Q: The target is a reverse transcriptase zinc-binding domain-containing protein from Panicum: MHLFSECRFTRRIWADISTWLTKLSLQPTNWKQTASVHEWWSALAKTQGVPRKGLKSLVILVRWEVWLEHNARIFNRTEAPSFVVITKIRDEVSLWTMAGAMHLARLIGRV

The starting minibinder is: MSKKERKLREIDEAFPKAFLRIQKIRRKYFRKYNRSSSRSSKIRILRKMIEEIEDEVEKFFDETVEAPLAQ

This is the structural model for those sequences.
């Protein structure tokens, strides 16, 4: 599974997140093709209106929830629909922002 | 295997450990939160939790996404 884009499910999750946040740069179809992960990340993190630290937090939360879902598919033969995974991501985002994650709050538009 | 693919594998292998460390931080501070009797103490506990979590996030990115490929 690619960190950001290779899995069809991961791409669907990021598409839904981009719609949720109204941030077209987070749509996987808009991601620049690059020779390295560092170049990809650098291009994405330079997007106006996307706080770098907040984006780091969001990437980790998405990666983890997608990873847990893929493990559930393999070991439990269950598949959650994308809206369930999105809800889990949004719930954890809410927890971190309530606890004071200001950069993530700015990314989400709660400031 | 290409250099990009090797870096992606490094990140995938490091990621579960980073998230498990974050969950450990959450557990530590929620235990402190639950033992605390005042609102101001609860607020400080949650803020400290987020400081530590954000440090782990930065560490992960510095060590993986932003680090040179291991030789």
């Amino acid at each position: 599974m690619h960190l950001f884009s290779e899995c069809r499910f991961t791409r669907r999750i990021w598409a839904d997140i981009s719609t949720w946040l109204t941030k077209l740069s987070l749509q996987p179809t808009n991601w620049k093709q690059t020779a390295s992960v560092h170049e990809w990340w650098s291009a994405l993190a330079k997007t106006q209106g996307v706080p770098r630290k907040g984006l780091k937090s969001l990437v980790i939360l998405v990666r983890w929830e997608v990873w847990l879902e893929h493990n559930a598919r393999i070991f439990n033969r269950t598949e959650a629909p994308s809206f369930v995974v999105i809800t889990k991501i949004r719930d954890e985002v809410s927890l971190w922002t309530m606890a004071g994650a200001m950069h993530l709050a700015r990314l989400i538009g709660r400031v | 295997m290409s250099k990009k693919e090797r870096k992606l594998r490094e990140i995938d292998e490091a990621f579960p450990k980073a998230f498990l460390r974050i969950q450990k931080i959450r557990r530590k501070y929620f235990r402190k939160y639950n033992r605390s009797s005042s609102r101001s103490s609860k607020i400080r506990i949650l803020r400290k939790m987020i400081e530590e979590i954000e440090d782990e996030v930065e560490k992960f990115f510095d060590e993986t996404v932003e680090a040179p490929l291991a030789q």

A: All structures and binding outcomes here are computed predictions, not experimental findings.

Q: Would K4Y+I11M+E66Y strengthen the binder's grip?

A: No, the predicted grip is far weaker. Binder Y66 keeps a hydrogen bond to target W41 but loses the loop's salt bridges to target R52 and K56. In helix 1, Y4 drops a hydrogen bond to target T34, and M11 moves from target L3 to V37. The lost charge pairing may matter, but no mutation is isolated.

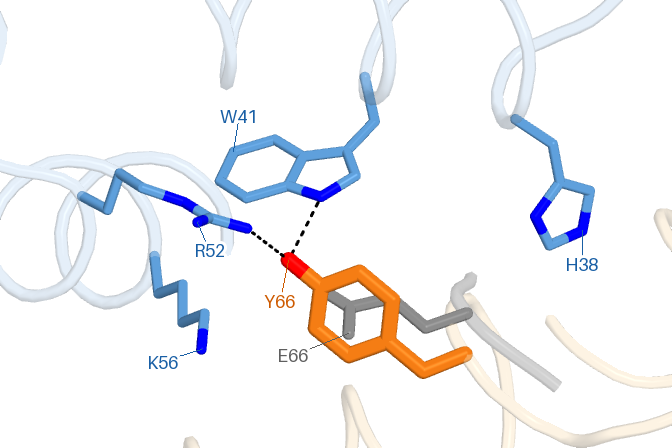
E66Y, with the old side chain gray, the new one orange, and target H38, W41, R52 and K56 blue. The close-ups each come from a single predicted structure, whose polar contacts are dashed; the discussion ignores those that don't recur across predictions.

Q: I need a binder at least as good as the current lead. Does P16G+F19Y+E66W clear that bar?

A: No, it is predicted to fall far short. Binder G16 loses proline's contact with target W67, though Y19 now reaches that ring. Binder W66 trades the salt bridges for packing against target V37 and W41.

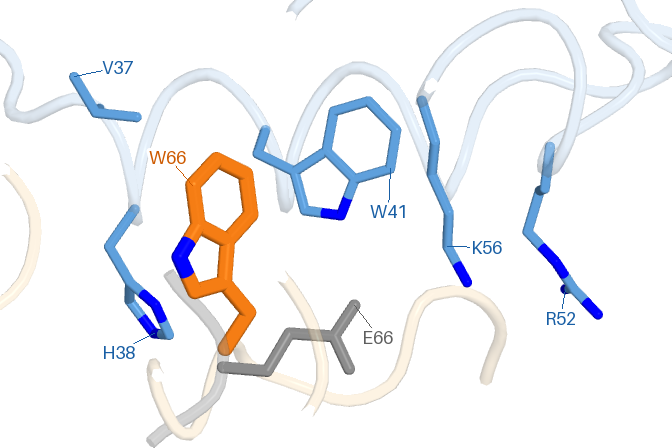
E66W among target V37, W41, R52 and K56.

Q: Is F15M+F30Y+F60Y+E66A likely to reinforce the interaction?

A: No, it is predicted to undermine it severely. The binder's three phenylalanines touched target R63, W64, L95 and I60, and E66 supplied salt bridges. No reliable bound structure emerges, so the new contacts are unknown.

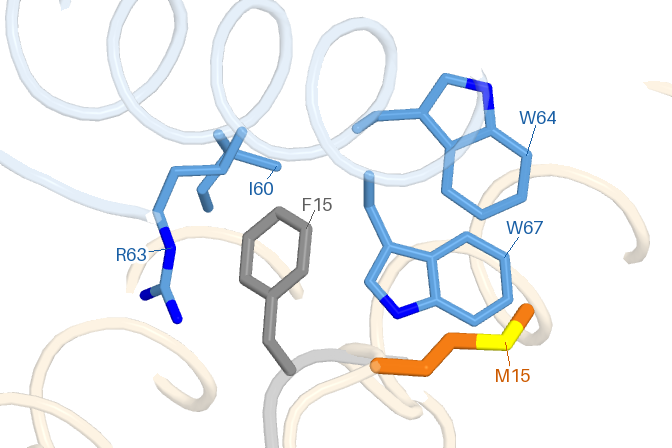
F15M beside target I60, R63, W64 and W67.

Q: Pick the word for binding with F19W+I22L+F30L: stronger or weaker?

A: Weaker, by prediction. Along helix 1, W19 keeps target W64 and adds I60, position 22 still only grazes target I60, and L30 lets go of target L95. These contacts single out no cause.

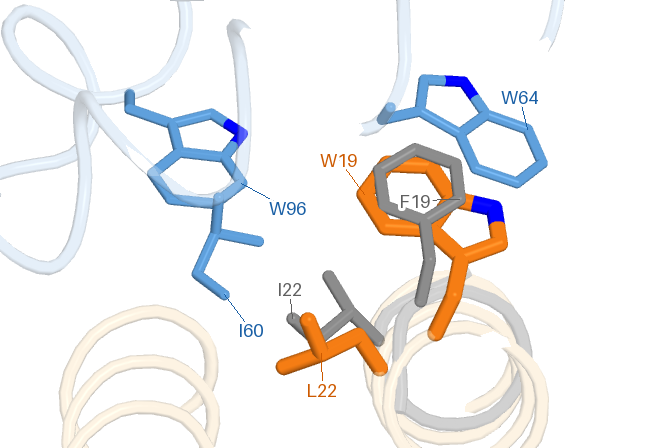
F19W+I22L near target I60, W64 and W96.

Q: What does F19M+R47I+V57F do to affinity?

A: It lowers predicted affinity sharply, leaving no dependable placement. Binder F19 lay against target W64, while R47 hardly reached target A99. In helix 2, V57 sat against target K56 and I60, where phenylalanine may be too bulky.

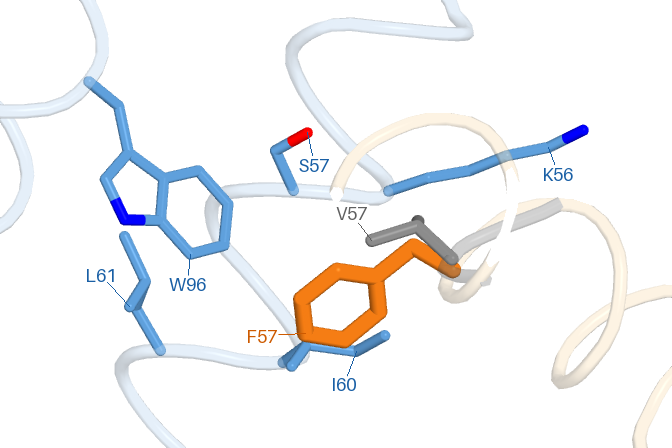
V57F, overlaid on the earlier pose, with target K56, I60 and W96.

Q: Could you tell me whether K4L+F15Q+I50A+E66R tends to improve or spoil binding?

A: It badly spoils modelled binding, and the docking becomes uncertain. I50A trims a side chain that met target W96, A99 and A101. E66R reverses the charge facing target R52 and K56, plausibly causing repulsion.

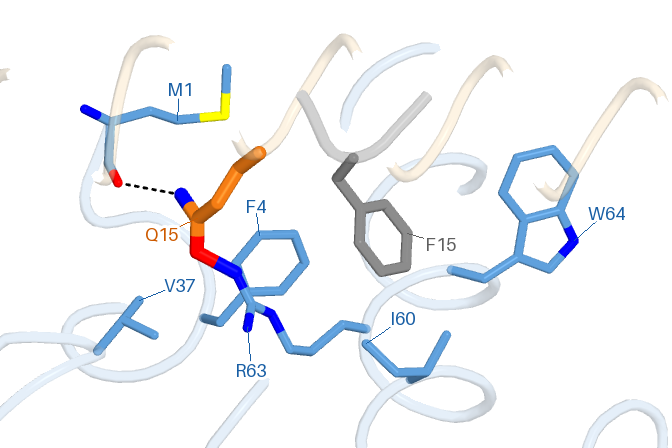
F15Q with target I60, R63 and W64.

Q: Would F30L alone strengthen the grip?

A: Yes, predicted binding strengthens, and this becomes the current lead. Leucine only brushes target L95, where phenylalanine rested, but binder D12, I50 and E54 gain contacts with target L3, G100 and A101, respectively. The smaller side chain may let the helices settle better. Its earlier partners, F19W+I22L, apparently outweighed that benefit.

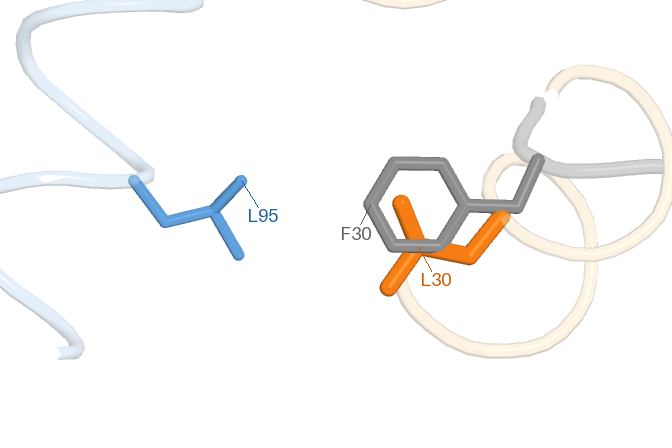
F30L beside target L95.

Q: Does P16I at least match the current lead?

A: No, its predicted binding falls short. Proline in helix 1 lay against target W67, whereas isoleucine finds no lasting partner. Binder K4 also loses its hydrogen bond to target T34, though it gains a salt bridge to target E39.

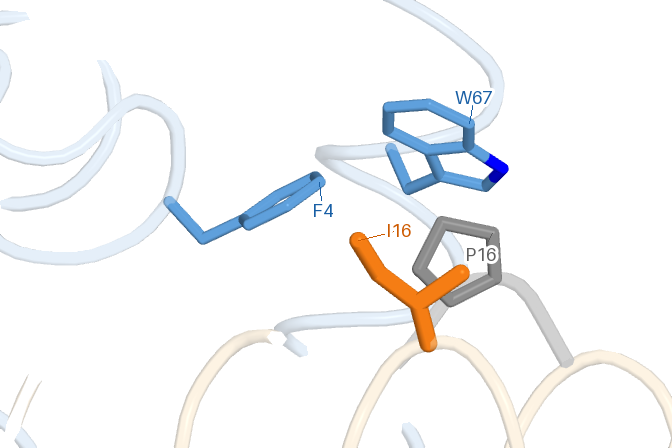
P16I near target F4 and W67.

Q: Is D12Y+I22F+F61M+V65R likely to reinforce the interaction?

A: No, the computed interaction is greatly undermined, with no trustworthy arrangement. D12Y removes the charge that paired with target R63, and F61M removes a ring nestled among target W41, K56, V59 and I60. Either could contribute.

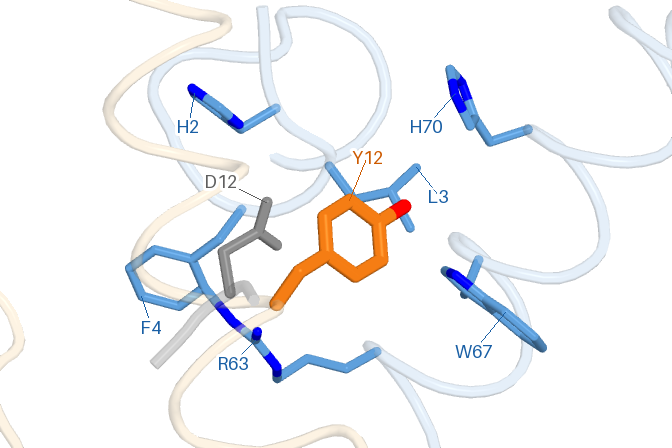
D12Y, overlaid on the earlier pose, with target H2, L3, F4 and R63.

Q: Stronger or weaker with F15I?

A: Much weaker, in the prediction. This helix 1 phenylalanine spanned target R63, W64 and W67, while isoleucine reaches only R63. The current lead seems to depend on that packing against the tryptophans.

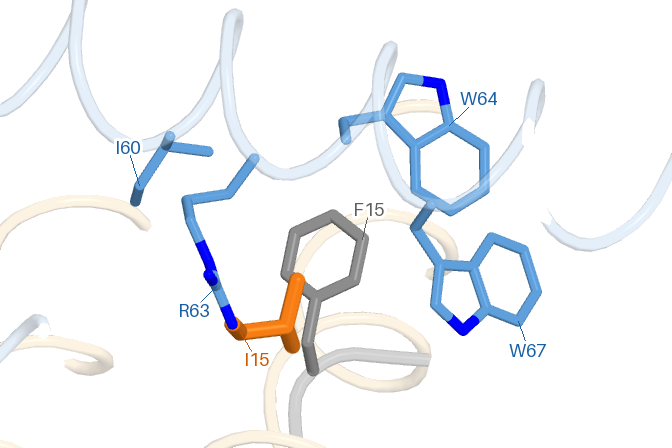
F15I facing target R63, W64 and W67.

Q: What does F15A+P16I+I50Q do to affinity?

A: It greatly lowers expected affinity. The binder shifts, and A15 gives up the ring's contacts, merely skimming target W41. Binder I16 does touch target W67 here, but Q50 loses target W96.

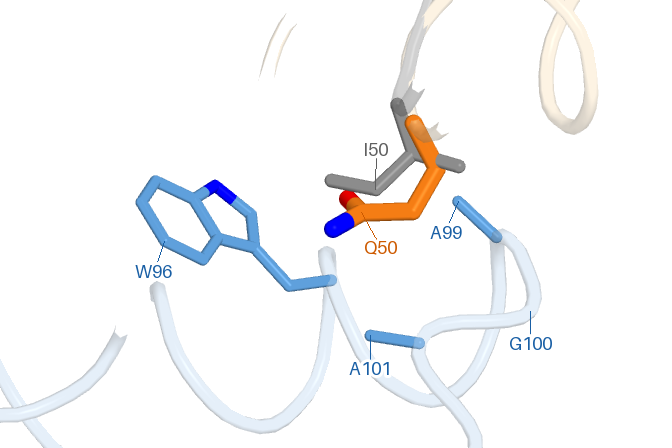
I50Q beside target W96, A99, G100 and A101.

Q: Does R26E tend to improve or spoil binding?

A: It is predicted to spoil it severely. Arginine in helix 1 lay against target W64 and formed a salt bridge with target E92. Glutamate puts like charges together, and a new hydrogen bond to target W96 apparently cannot compensate.

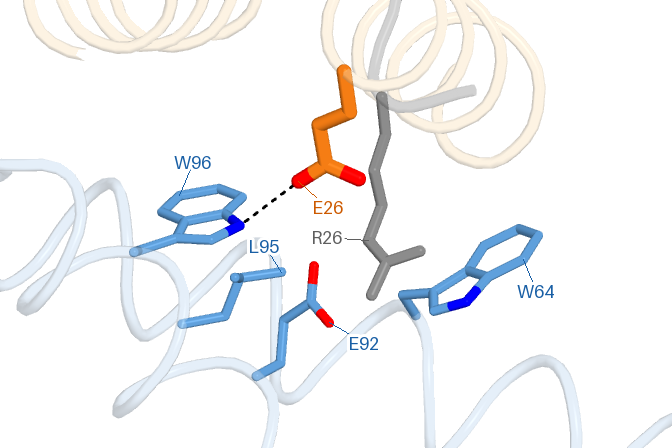
R26E near target W64, E92 and W96.

Q: Would L8G+F15A+F61W strengthen the grip?

A: Yes, the modelled grip strengthens, and all three mutations join F30L in the current lead. In helix 2, W61 keeps phenylalanine's contacts, adds target A45 and hydrogen-bonds to the backbone of target K56. Binder G8 and A15 surrender most of their packing, and the pose shifts, bringing binder K7 and I11 against target H38. The smaller residues may make room for this seating, though no mutation earns the credit alone.

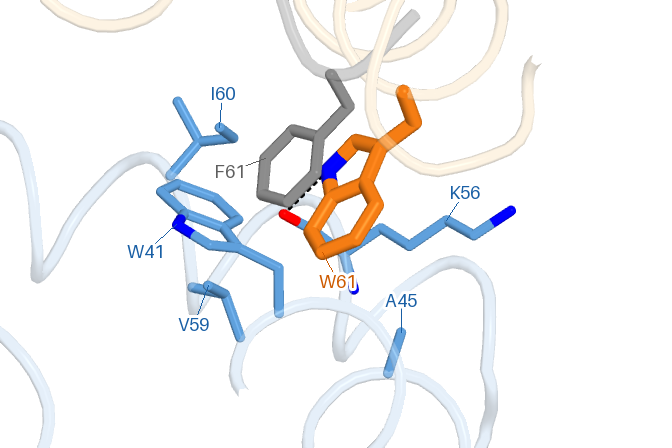
F61W among target W41, A45, K56, V59 and I60.

Q: Does D12P+R47K+F60L+E66P clear the bar set by the current lead?

A: No, it falls far below in predicted binding. The binder moves: P12 loses target V37, L60 loses target W41, and P66 forfeits the salt bridges to target R52 and K56. Position 47 stays peripheral. Proline may also distort helix 1.

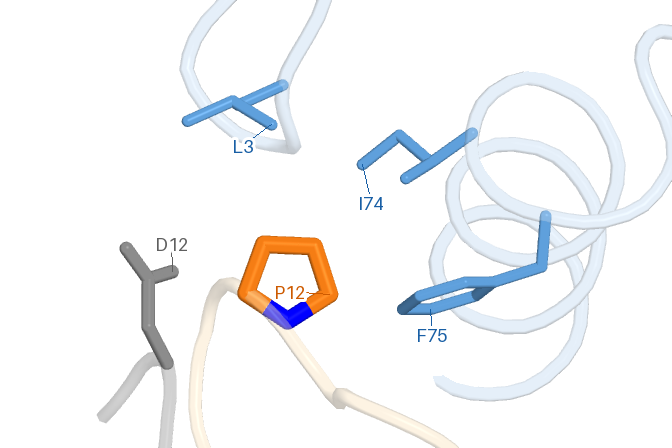
D12P, with the old binder overlaid on the new pose, near target L3, I74 and F75.

Q: Is K4L+F19Y+R26E likely to reinforce the interaction?

A: No, predicted binding is about unchanged, so the current lead stays. Binder L4 and E26 lose salt bridges to target E39 and E92. However, binder Y19 trades target R63 and W67 for L61 and W96, and hydrogen-bonds to target E92. That, with new hydrogen bonds from binder D12, may offset the charge clash.

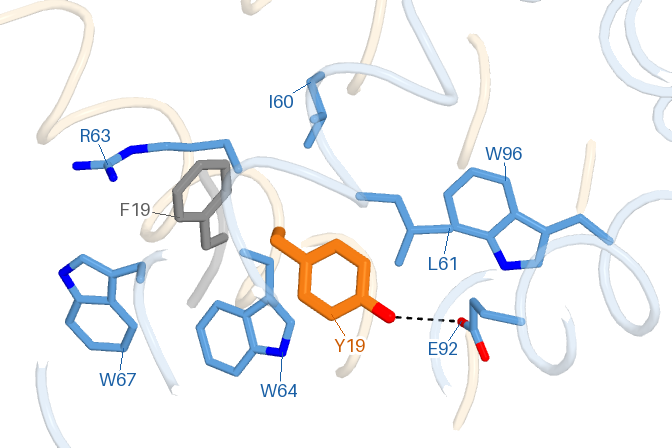
F19Y among target L61, W64, E92 and W96.

Q: Which word fits binding with D12L+P16N+R26H+L46W: stronger or weaker?

A: Weaker, by a wide predicted margin. Binder H26 loses target W64 and E92, and W46 scarcely reaches target A99, which leucine contacted. Extra packing from binder L12 and a hydrogen bond from N16 to target R63 seem insufficient.

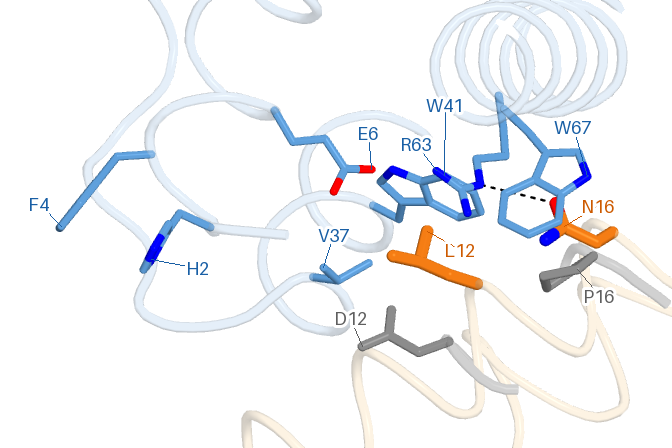
D12L+P16N near target V37, W41, R63 and W67.

Q: What does P16I+F19M+I50Q+E54D do to affinity?

A: It raises predicted affinity, and all four mutations enter the current lead. Binder I16 adds target W64 to W67, while flexible M19 leaves target R63 and W67 for the hydrophobic L61 and W96. In helix 2, Q50 retains target W96, and D54 largely withdraws from target A101. P16I, F19M and I50Q each appeared in losing variants, so their value probably depends on the shifted pose or on one another.

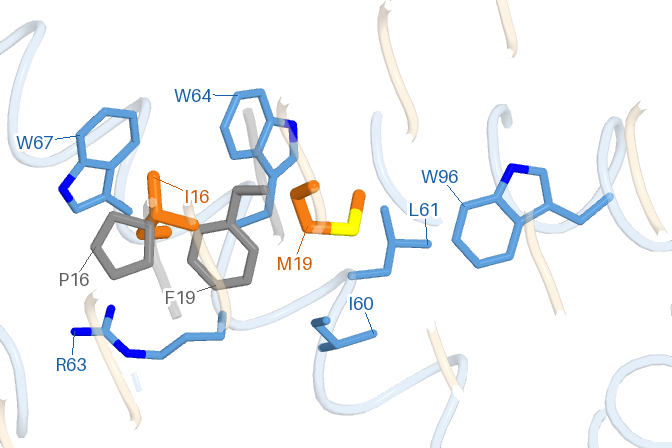
F19M+P16I with target I60, L61, W64, W67 and W96.

Q: Would you expect F60L to improve or spoil binding?

A: To spoil it, and heavily. Leucine in helix 2 still touches target W41 and I60, so its own partners don't explain the drop. Binder D12 and A15 both lose target W41, hinting that the ring helps position helix 1.

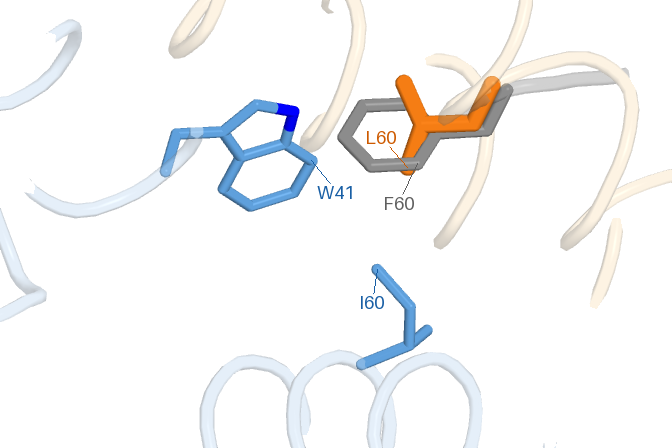
F60L against target W41 and I60.

Q: Would D12Q+A15R+M19E strengthen the grip?

A: No, the predicted grip is far weaker, with no credible complex. D12Q removes the charge paired with target R63. The other mutations put charges where binder A15 and M19 met hydrophobic target residues, including I60, and burying them there is probably costly.

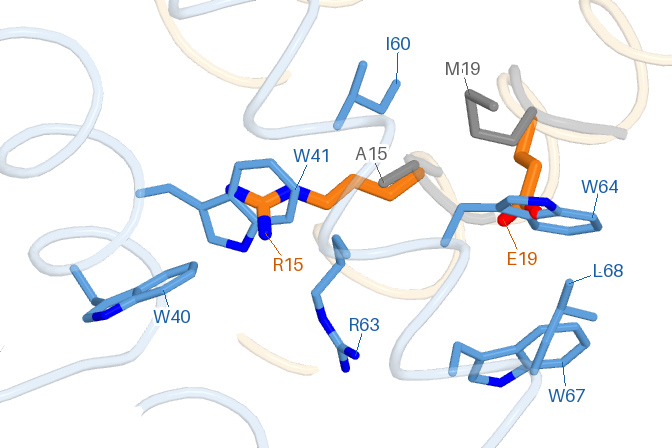
M19E+A15R, overlaid on the earlier pose, with target W41, I60, R63 and W64.

Q: Which design is best overall?

A: The one carrying L8G+F15A+P16I+F19M+F30L+I50Q+E54D+F61W, which has a confidently modelled interface and is predicted to bind far better than the start: MSKKERKGREIDEAAIKAMLRIQKIRRKYLRKYNRSSSRSSKIRILRKMQEEIDDEVEKFWDETVEAPLAQ

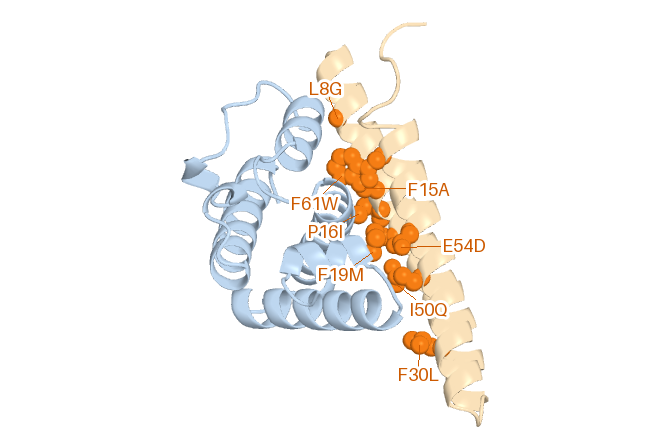
The final complex, with the target pale blue, the binder pale orange, and side chains that differ from the start as orange spheres.

Q: What does this target want from a binder?

A: The predictions favor hydrophobic coverage of target W41, I60, W64, W67 and W96. On binder helix 2, that means aromatic F60 and W61, supported by aliphatic I53 and V57. On helix 1, it means nonpolar I16 and M19, leucine over phenylalanine at 30, and a small A15, which succeeds only in designs that also carry G8 and W61.

Around this core, they favor complementary charges: binder D12 with target R63, binder R26 with target E92, and binder E66 with target K56. Every variant replacing E66 fares far worse, although always alongside other mutations.

They argue against shrinking binder F60 to leucine, placing charges in the hydrophobic core, and reversing binder R26 or removing the F15 ring without compensating changes. Because the pose can shift, a mutation disfavored in one design may still suit another.